# A two-helix minibinder against a DUF1440 protein

The target was a DUF1440 domain-containing protein from Jiangellaceae, possibly a single domain of it. All structures and binding outcomes here were estimated by computation, and none was measured.

Target sequence: MATFFDHLARGALAGAAGTTALNATTYLDMVARGRPGSSTPEKTVERTADSLGTSIPGDSEARQARASALGALLGIVAGVGTGAALGAMRAAGRPRSPVTTVLAASALATVAGNAPMSALGVTDPRRWAPADWAADLVPHLVYGVVAQVTLDRLDPSKRRVRLLRRVRGGRSIRPRR

Starting design: MSEEEKDEEKKKRKKKVEKAVLKFQIALAEKAIEAIESSDDGDDPETKKLVKILKGLIDILKAFANQ

The two are predicted to dock like this:
């Protein structure tokens, strides 16, 4: 009987793998289109500090470096946190299929990444061109696929129980709860 | 110091910070690979394929970190 923490830890690791794939996809897009990285994470951090009635400490160079670091770290936390949420959902018996898991992971990652920026006025998805939508949605779909596959591999008891049932002709160990 | 030299130094500091965060992310991804390889399905062909894909993704991030 896996603890709730075991499910969270597996989810967090799956989120780490998913975030890796997301960022690799984004970097490949930057190479393919010859574009620099977005300043949206930096602006989000700066707007958050303004909302709290404070500022990032330091001179201009230190503030920009700190905002950049915080923005990138928040992206990693969002991806790992989304993965942990998937782990928690898996502990509750949801989602039930690989396709549903990918869709849930992609949707949660999209919301986690875009909702704070939109709420702070850093970006407005209603004004996005189709290329902007593709540049955002494709990496989040990649996140969902990689997170789901990783989570499945980290949770062998579910697969073993299923395989064991098939081998024994349906007389396998039955889930009791 | 000219304005152009200040702008170039600012870009170098930002790039340095980005490399550090990428290295942190790579370390997290390597922990995920360790967990997958240590799982009961570690020798499974599908699991080995996943590990190979994740290592390729890490190589992409490493290339970006070293530019």
């Amino acid at each position: 009987m896996a603890t709730f923490f075991d499910h969270l830890a597996r989810g967090a690791l799956a989120g780490a793998a998913g975030t890796t794939a997301l960022n690799a996809t984004t970097y490949l897009d930057m190479v393919a289109r010859g574009r620099p990285g977005s300043s949206t994470p930096e602006k989000t951090v700066e707007r958050t500090a303004d909302s709290l009635g404070t500022s990032i400490p330091g001179d201009s160079e230190a503030r920009q470096a700190r905002a950049s670091a915080l923005g990138a770290l928040l992206g990693i936390v969002a991806g790992v946190g989304t993965g942990a949420a998937l782990g928690a959902m898996r502990a509750a018996g949801r989602p039930r299929s690989p396709v549903t898991t990918v869709l849930a992971a992609s949707a949660l990652a999209t919301v986690a990444g875009n909702a704070p920026m939109s709420a702070l006025g850093v970006t407005d998805p209603r004004r996005w061109a189709p290329a902007d939508w593709a540049a955002d949605l494709v990496p989040h779909l990649v996140y969902g696929v990689v997170a789901q596959v990783t989570l499945d591999r980290l949770d062998p008891s579910k697969r073993r129980v299923r395989l064991l049932r098939r081998v024994r002709g349906g007389r396998s160990i039955r889930p009791r709860r | 110091m000219s304005e152009e030299e200040k702008d170039e130094e600012k870009k170098k500091r930002k790039k340095k910070v980005e490399k550090a965060v990428l290295k942190f992310q790579i370390a997290l991804a390597e922990k995920a690979i360790e967990a997958i390889e240590s799982s009961d399905d570690g020798d499974d062909p599908e699991t080995k394929k996943l590990v190979k894909i994740l290592k390729g993704l890490i190589d992409i991030l490493k290339a970006f970190a070293n530019q």

The 67-residue binder lay across a largely helical, alanine-rich surface. In its first helix, Val17, Val21 and Phe24 covered the target's Ala69, Ala72, Leu73 and Ile76, while Arg13 and Lys14 paired with target Glu61 and Glu42. Its second helix rested Leu57, Ile60, Leu61 and Phe64 on the target stretch from Thr20 to Val31. Near the connecting loop, binder Asp44 and Glu46 formed salt bridges with target Arg153.

Each round mutated the parent sequence, meaning the best design so far, and was compared with it.

## The helix faces around target Asn23

Round 1 introduced K10A, D40N and L61F, which were predicted to weaken binding greatly. The variant had no reliable pose. In the parent, binder Lys10 had hydrogen-bonded to target Ser60, Asp40 had lacked a steady partner, and Leu61 had nestled among target Thr20, Asn23, Ala24 and Tyr27. A rigid ring may have fitted that site poorly, although no mutation was tested alone.

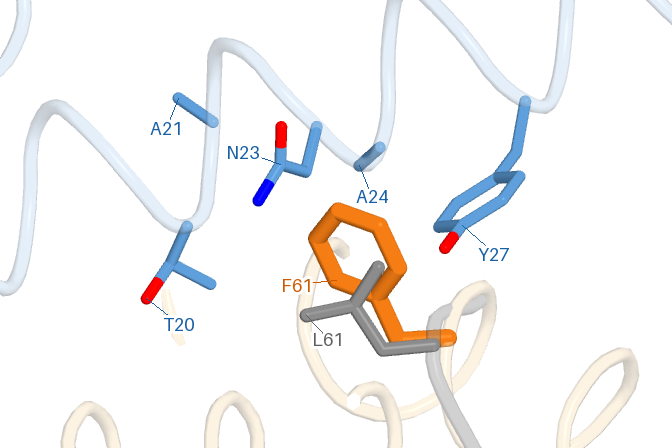
L61F overlaid on the parent's pose near target Thr20, Asn23, Ala24 and Tyr27, with the old side chain gray, the new one orange and target residues blue. Dashes in these pictures mark polar contacts in a single prediction; some don't hold up in repeat predictions, and the text doesn't count them.

When V17A, D40N and L61F were applied in round 2, predicted binding fell sharply, and the binder's placement became uncertain. Binder Val17 had touched target Ala69, and alanine offered less surface for that contact. The two mutations shared with round 1 came under suspicion but could not be separated.

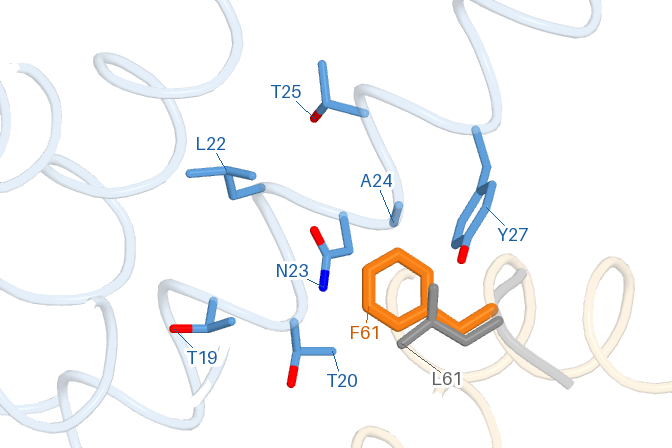
L61F overlaid on the parent's pose among target Thr20, Asn23, Ala24 and Tyr27.

With Q25N, A32L and D44E in round 3, the binder was expected to bind far less readily. No dependable complex emerged. Binder Gln25 had hydrogen-bonded to target Asn23 and the backbone of Thr19, which a shorter amide might not reach. Leucine added bulk where binder Ala32 had met target Leu13, and glutamate lengthened the side chain paired with target Arg153. Any of these could have upset the fit.

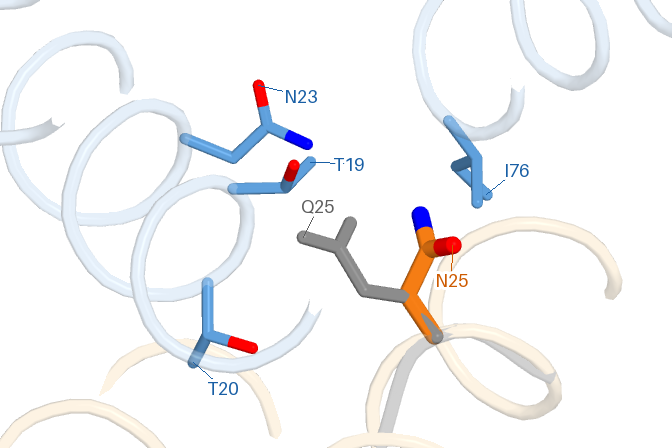
Q25N overlaid on the parent's pose beside target Thr19, Thr20, Asn23 and Ile76.

## The binder's loop and its flanks

Round 4 tested T47V alone and gave a large loss in computed affinity. Binder Thr47, early in helix 2, had only grazed target Arg153, and the variant could not be placed with confidence. Valine kept the branched shape while removing a hydroxyl, and so faint a contact did not explain the size of the loss.

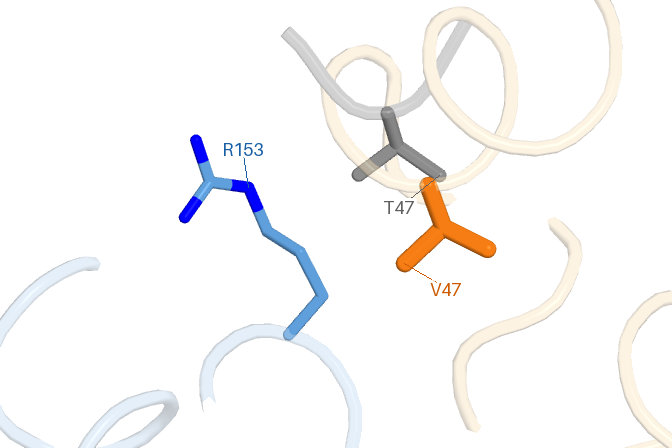
T47V next to target Arg153.

Judged against the parent sequence, E37Y in round 5 improved predicted binding and was carried forward. Neither glutamate nor tyrosine at this position, late in helix 1, touched the target steadily. The gains appeared nearby: the backbone of binder Ser39 hydrogen-bonded to target Arg159, while binder Asp40 and Asp41 formed salt bridges with target Arg162 and Arg166, respectively. The effect was probably indirect, perhaps through a shift in how the loop sat.

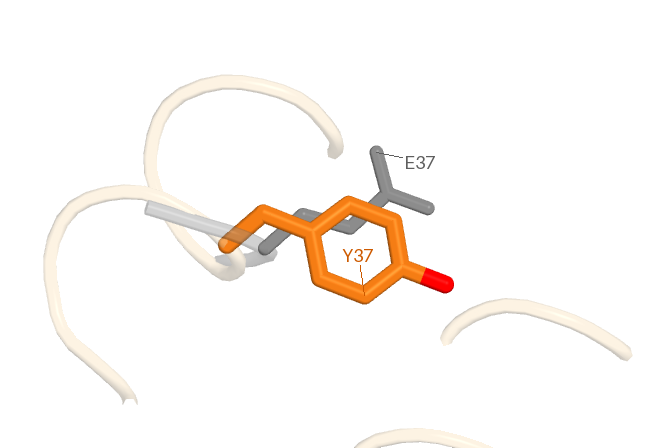
E37Y, with no target residue close enough to be drawn.

## The end of helix 2 and the charged edges

Round 6 combined I53S, L61F and F64M, which were modelled as weakening binding severely. There was no trustworthy pose to inspect. Binder Ile53 had made no lasting target contact, though serine could have made its helix less stable. Binder Leu61 and Phe64 had both leaned on target Tyr27, so that patch was altered from two sides.

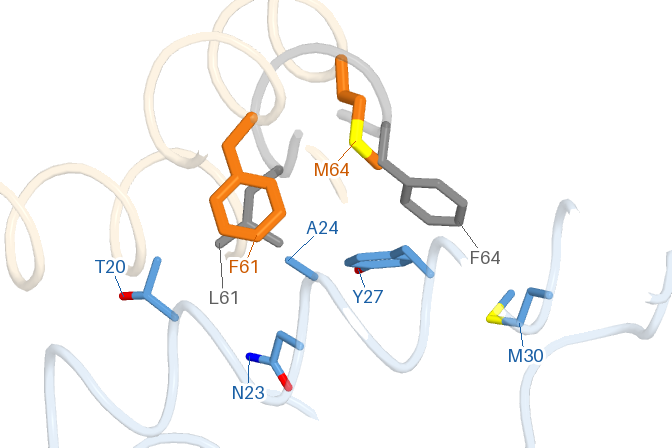
L61F and F64M near target Asn23, Ala24, Tyr27 and Met30.

When K10A, D59A and F64M were applied in round 7, predicted binding stayed about the same, and the parent sequence was retained. Binder Met64 lay against target Tyr27 as phenylalanine had, suggesting that a flexible hydrophobic chain could stand in for the ring. Binder Ala10 kept contact with target Glu61 but not Gln64, and position 59 stayed clear of the target. Elsewhere, binder Asp44 lost a salt bridge to target Arg162.

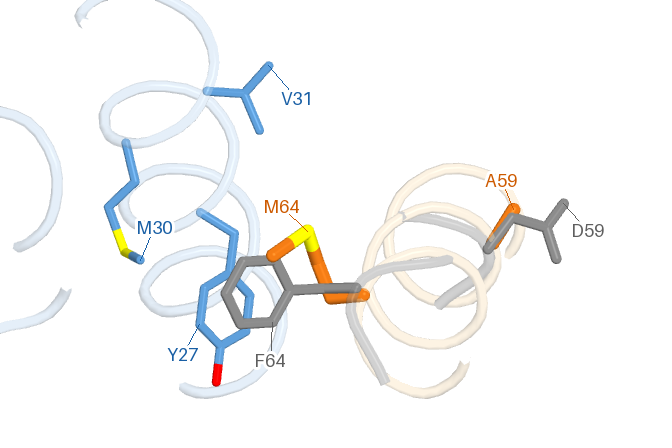
F64M and D59A, with target Tyr27, Met30 and Val31.

Carrying K10A, E18D and D40N in round 8, the binder was predicted to bind more readily, and it became the parent sequence. Binder Glu18 had hydrogen-bonded to target Ser68 but sat close to the like-charged target Glu42. The shorter aspartate only brushed Ser68 and may have eased that repulsion.

Binder Asn40 traded salt bridges with target Arg162 and Arg166 for hydrogen bonds to Arg162 and the backbone of Arg153. Unlike a carboxylate, an amide can donate a hydrogen bond as well as accept one. Binder Ala10 had no steady contact, and Asp44 again lost target Arg162. The gain belonged to the set, but it showed that K10A and D40N could be accommodated, pointing suspicion for round 1 toward L61F.

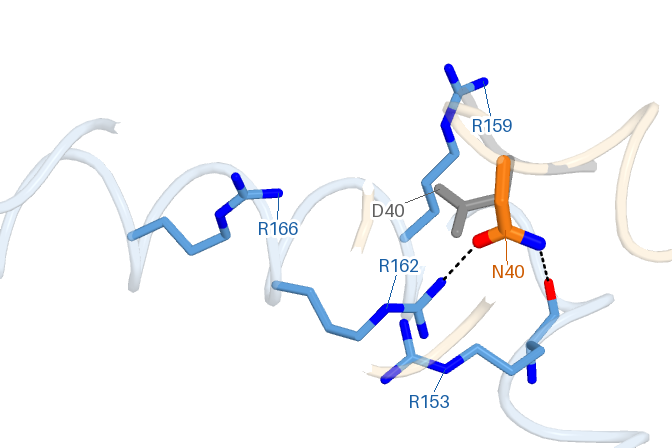
D40N among target Arg153, Arg159, Arg162 and Arg166.

## Packing around target Ser68 and Thr20

The round 9 variant, D18M, L57G and L61Y, showed a gain in computed affinity and was adopted. Binder Met18 settled against target Ser68, placing a longer, uncharged side chain near the acidic patch. Binder Tyr61 kept leucine's contacts with target Thr20, Asn23 and Tyr27, lost Ala24, and added a hydrogen bond to Asn23. Gly57 gave up most of the packing that binder Leu57 had made on target Ala21 and Ala24, possibly leaving room for the ring one turn away.

Binder Asn40, Leu54 and Ile60 gained packing on target Arg153, Thr20 and Tyr27, respectively, while binder Val21 and Ala32 lost target Leu73 and Leu13. This suggested a resettling of the interface that no single mutation could claim.

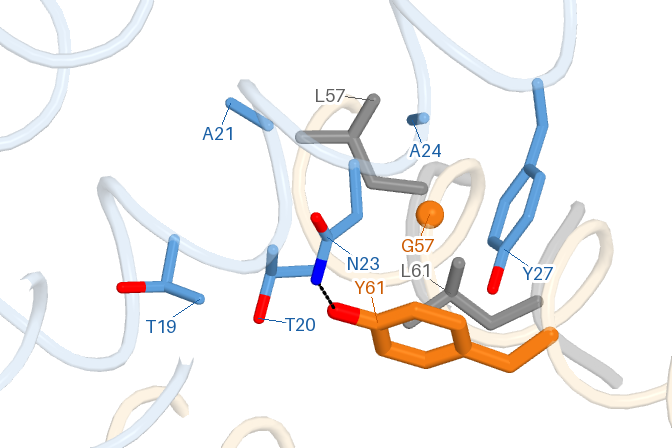
L61Y and L57G facing target Thr20, Ala21, Asn23, Ala24 and Tyr27.

Against the parent sequence, A29R, Y61F and F64L in round 10 greatly diminished predicted binding and left the pose unresolved. Arginine put a long, charged chain where binder Ala29 had sat close against target Thr20, and Leu64 replaced the ring facing target Tyr27. Phe61 lacked the hydroxyl that probably supplied the bond to target Asn23. Every variant with Phe61 had fared badly, though always alongside other mutations.

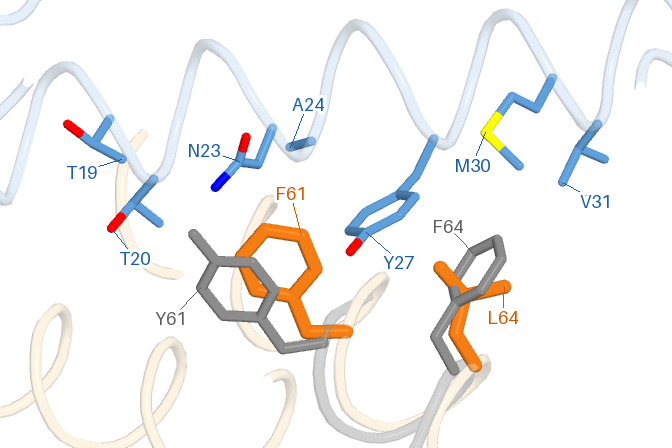
Y61F and F64L overlaid on the parent's pose near target Thr20, Asn23, Tyr27 and Val31.

## Helix 1 and the rim of the interface

Round 11 brought V17A, A20P and T47V, which were predicted to strengthen binding and were carried forward together. Binder residue 17 shifted from target Ala69 to Ala65, while binder Met18 picked up Ala69 and Val21 regained target Leu73. Binder position 20 had no steady target contact before or after, so any effect of proline probably came through the shape of the helix.

Binder Val47 now packed against target Arg153, binder Leu50 lost that contact, and Asn40 gained a further hydrogen bond to the same arginine. Since T47V alone had been strongly unfavorable in round 4, its effect apparently depended on the surrounding sequence.

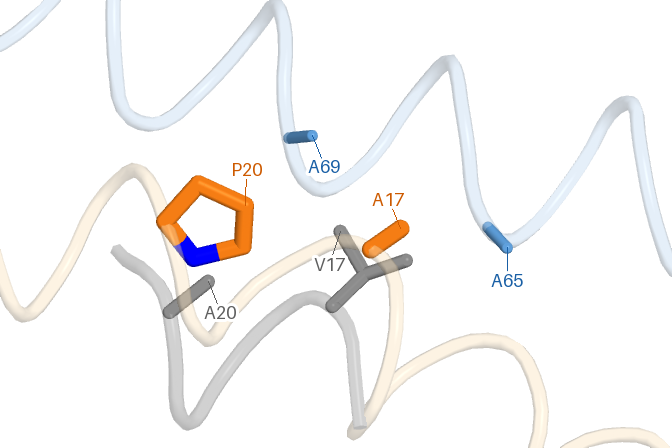
V17A and A20P, with target Ala65 and Ala69.

When R13P, S39G and I60L were applied in round 12, predicted binding dropped steeply, with no convincing pose. Proline removed binder Arg13's salt bridge to target Asp59 and put another helix-disrupting residue into helix 1. Glycine may have loosened the backbone where binder Ser39 had bonded to target Arg159. Leucine changed the branching where binder Ile60 had fitted against target Ala24 and Tyr27.

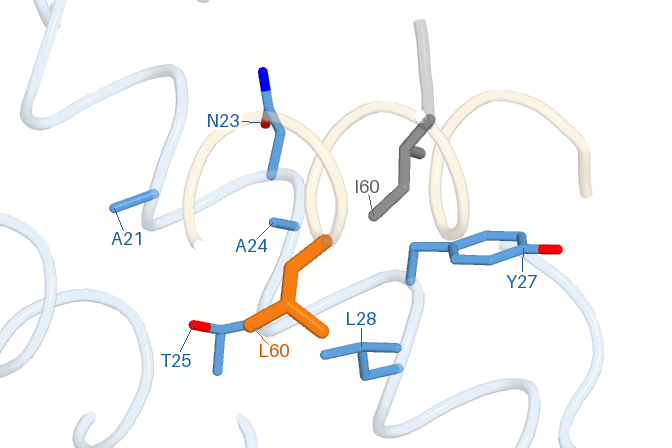
I60L overlaid on the parent's pose beside target Ala24, Tyr27 and Leu28.

With A10Y, K14Q and F24W in round 13, the binder was expected to bind less readily, and the parent sequence stood. Binder Tyr10, where alanine had made only glancing contact, hydrogen-bonded to target Glu42 and lay on Gln64 and Ala65. Binder Trp24 reached beyond target Ile76 to Leu73 and Val77. However, binder Gln14 exchanged lysine's salt bridge with target Glu42 for a hydrogen bond to Ser68, and binder Met18 and Val21 lost target Ser68 and Ala69, respectively. The new contacts seemingly did not make up for the lost charge pair and central packing.

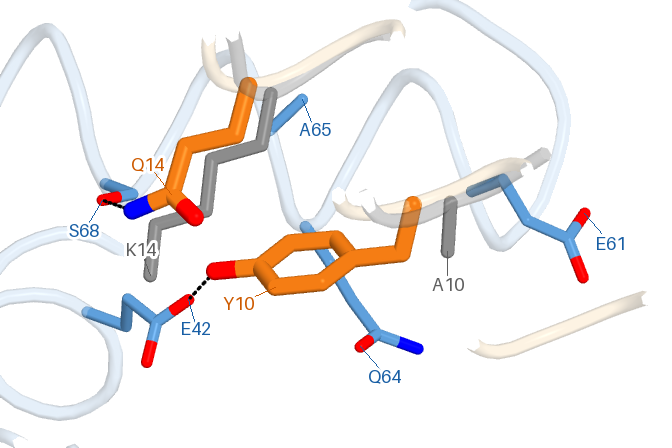
A10Y and K14Q near target Glu42, Gln64, Ala65 and Ser68.

## The arginine cluster and the middle of helix 2

The round 14 variant, L28Q, D44F and I58L, suffered a large loss in computed affinity and could not be positioned reliably. Binder Asp44 had bridged target Arg153 and Arg166, which phenylalanine could not do. This was a plausible cause but was not isolated. Binder Leu28 had lightly touched target Ala16, Ile76 and Val80, an unpromising setting for polar glutamine, and binder Ile58 had just skimmed target Thr20.

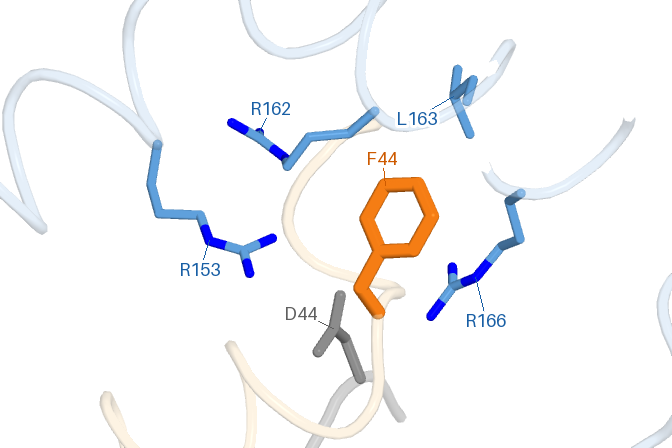
D44F overlaid on the parent's pose among target Arg153, Arg162 and Arg166.

Compared with the parent sequence, L54F alone in round 15 greatly reduced predicted binding. Binder Leu54 had fitted against target Ala17 and Thr20, and the variant yielded no credible pose. Such small residues leave a shallow surface close to the target's backbone, where a larger, rigid ring probably had no room.

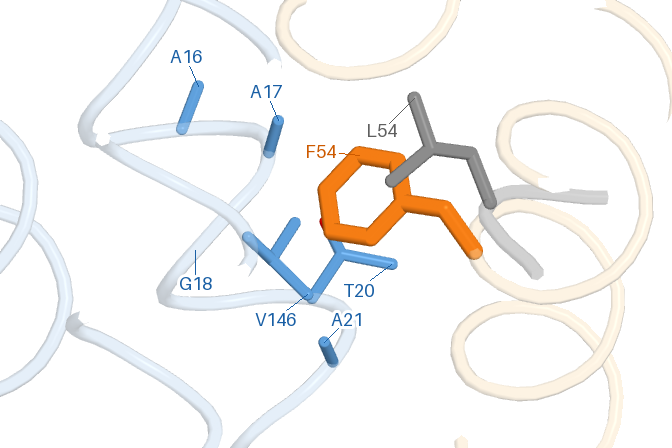
L54F overlaid on the parent's pose near target Ala16, Ala17, Thr20 and Val146.

## The resulting complex

The best design came from round 11 and carried K10A, V17A, E18M, A20P, E37Y, D40N, T47V, L57G and L61Y. It had a confidently modelled interface and was predicted to bind far better than the starting design.

Final sequence: MSEEEKDEEAKKRKKKAMKPVLKFQIALAEKAIEAIYSSNDGDDPEVKKLVKILKGGIDIYKAFANQ

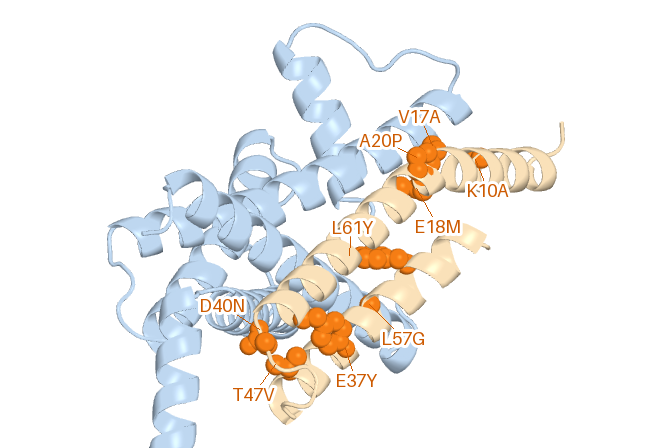
The whole final complex, with the target pale blue, the binder pale orange and side chains that differ from the start as orange spheres.

## What this target wants from a binder

The predictions favored closely fitting nonpolar side chains in the center. On binder helix 1, Ala17, Met18, Val21, Phe24 and the stem of Gln25 covered the target from Ala65 to Ile76, with a small Ala29 against target Thr20. On helix 2, Leu50 met target Val149 and Thr150, Leu54 met Ala17 and Thr20, and Ile60 and Phe64 met Tyr27, where methionine at binder position 64 also appeared acceptable. Position 61 did best as a tyrosine bonded to target Asn23, accompanied by binder Gly57.

At the edges, the models favored complementary charges and hydrogen bonds. Binder Arg13 and Lys14 paired with target Asp59 and Glu42. At the other end, the Ser39 backbone, Asn40 and Asp44 engaged target Arg153, Arg159, Arg162 and Arg166, helped apparently by Tyr37 from outside the interface.

The clearest thing to avoid in the predictions was phenylalanine at binder position 54. Evidence from combined mutations also argued against phenylalanine at 61, an acid at 18, and removing the charges at 13, 14 or 44. Val47 was favored only in the later sequence, so a mutation is best judged in the design that will carry it.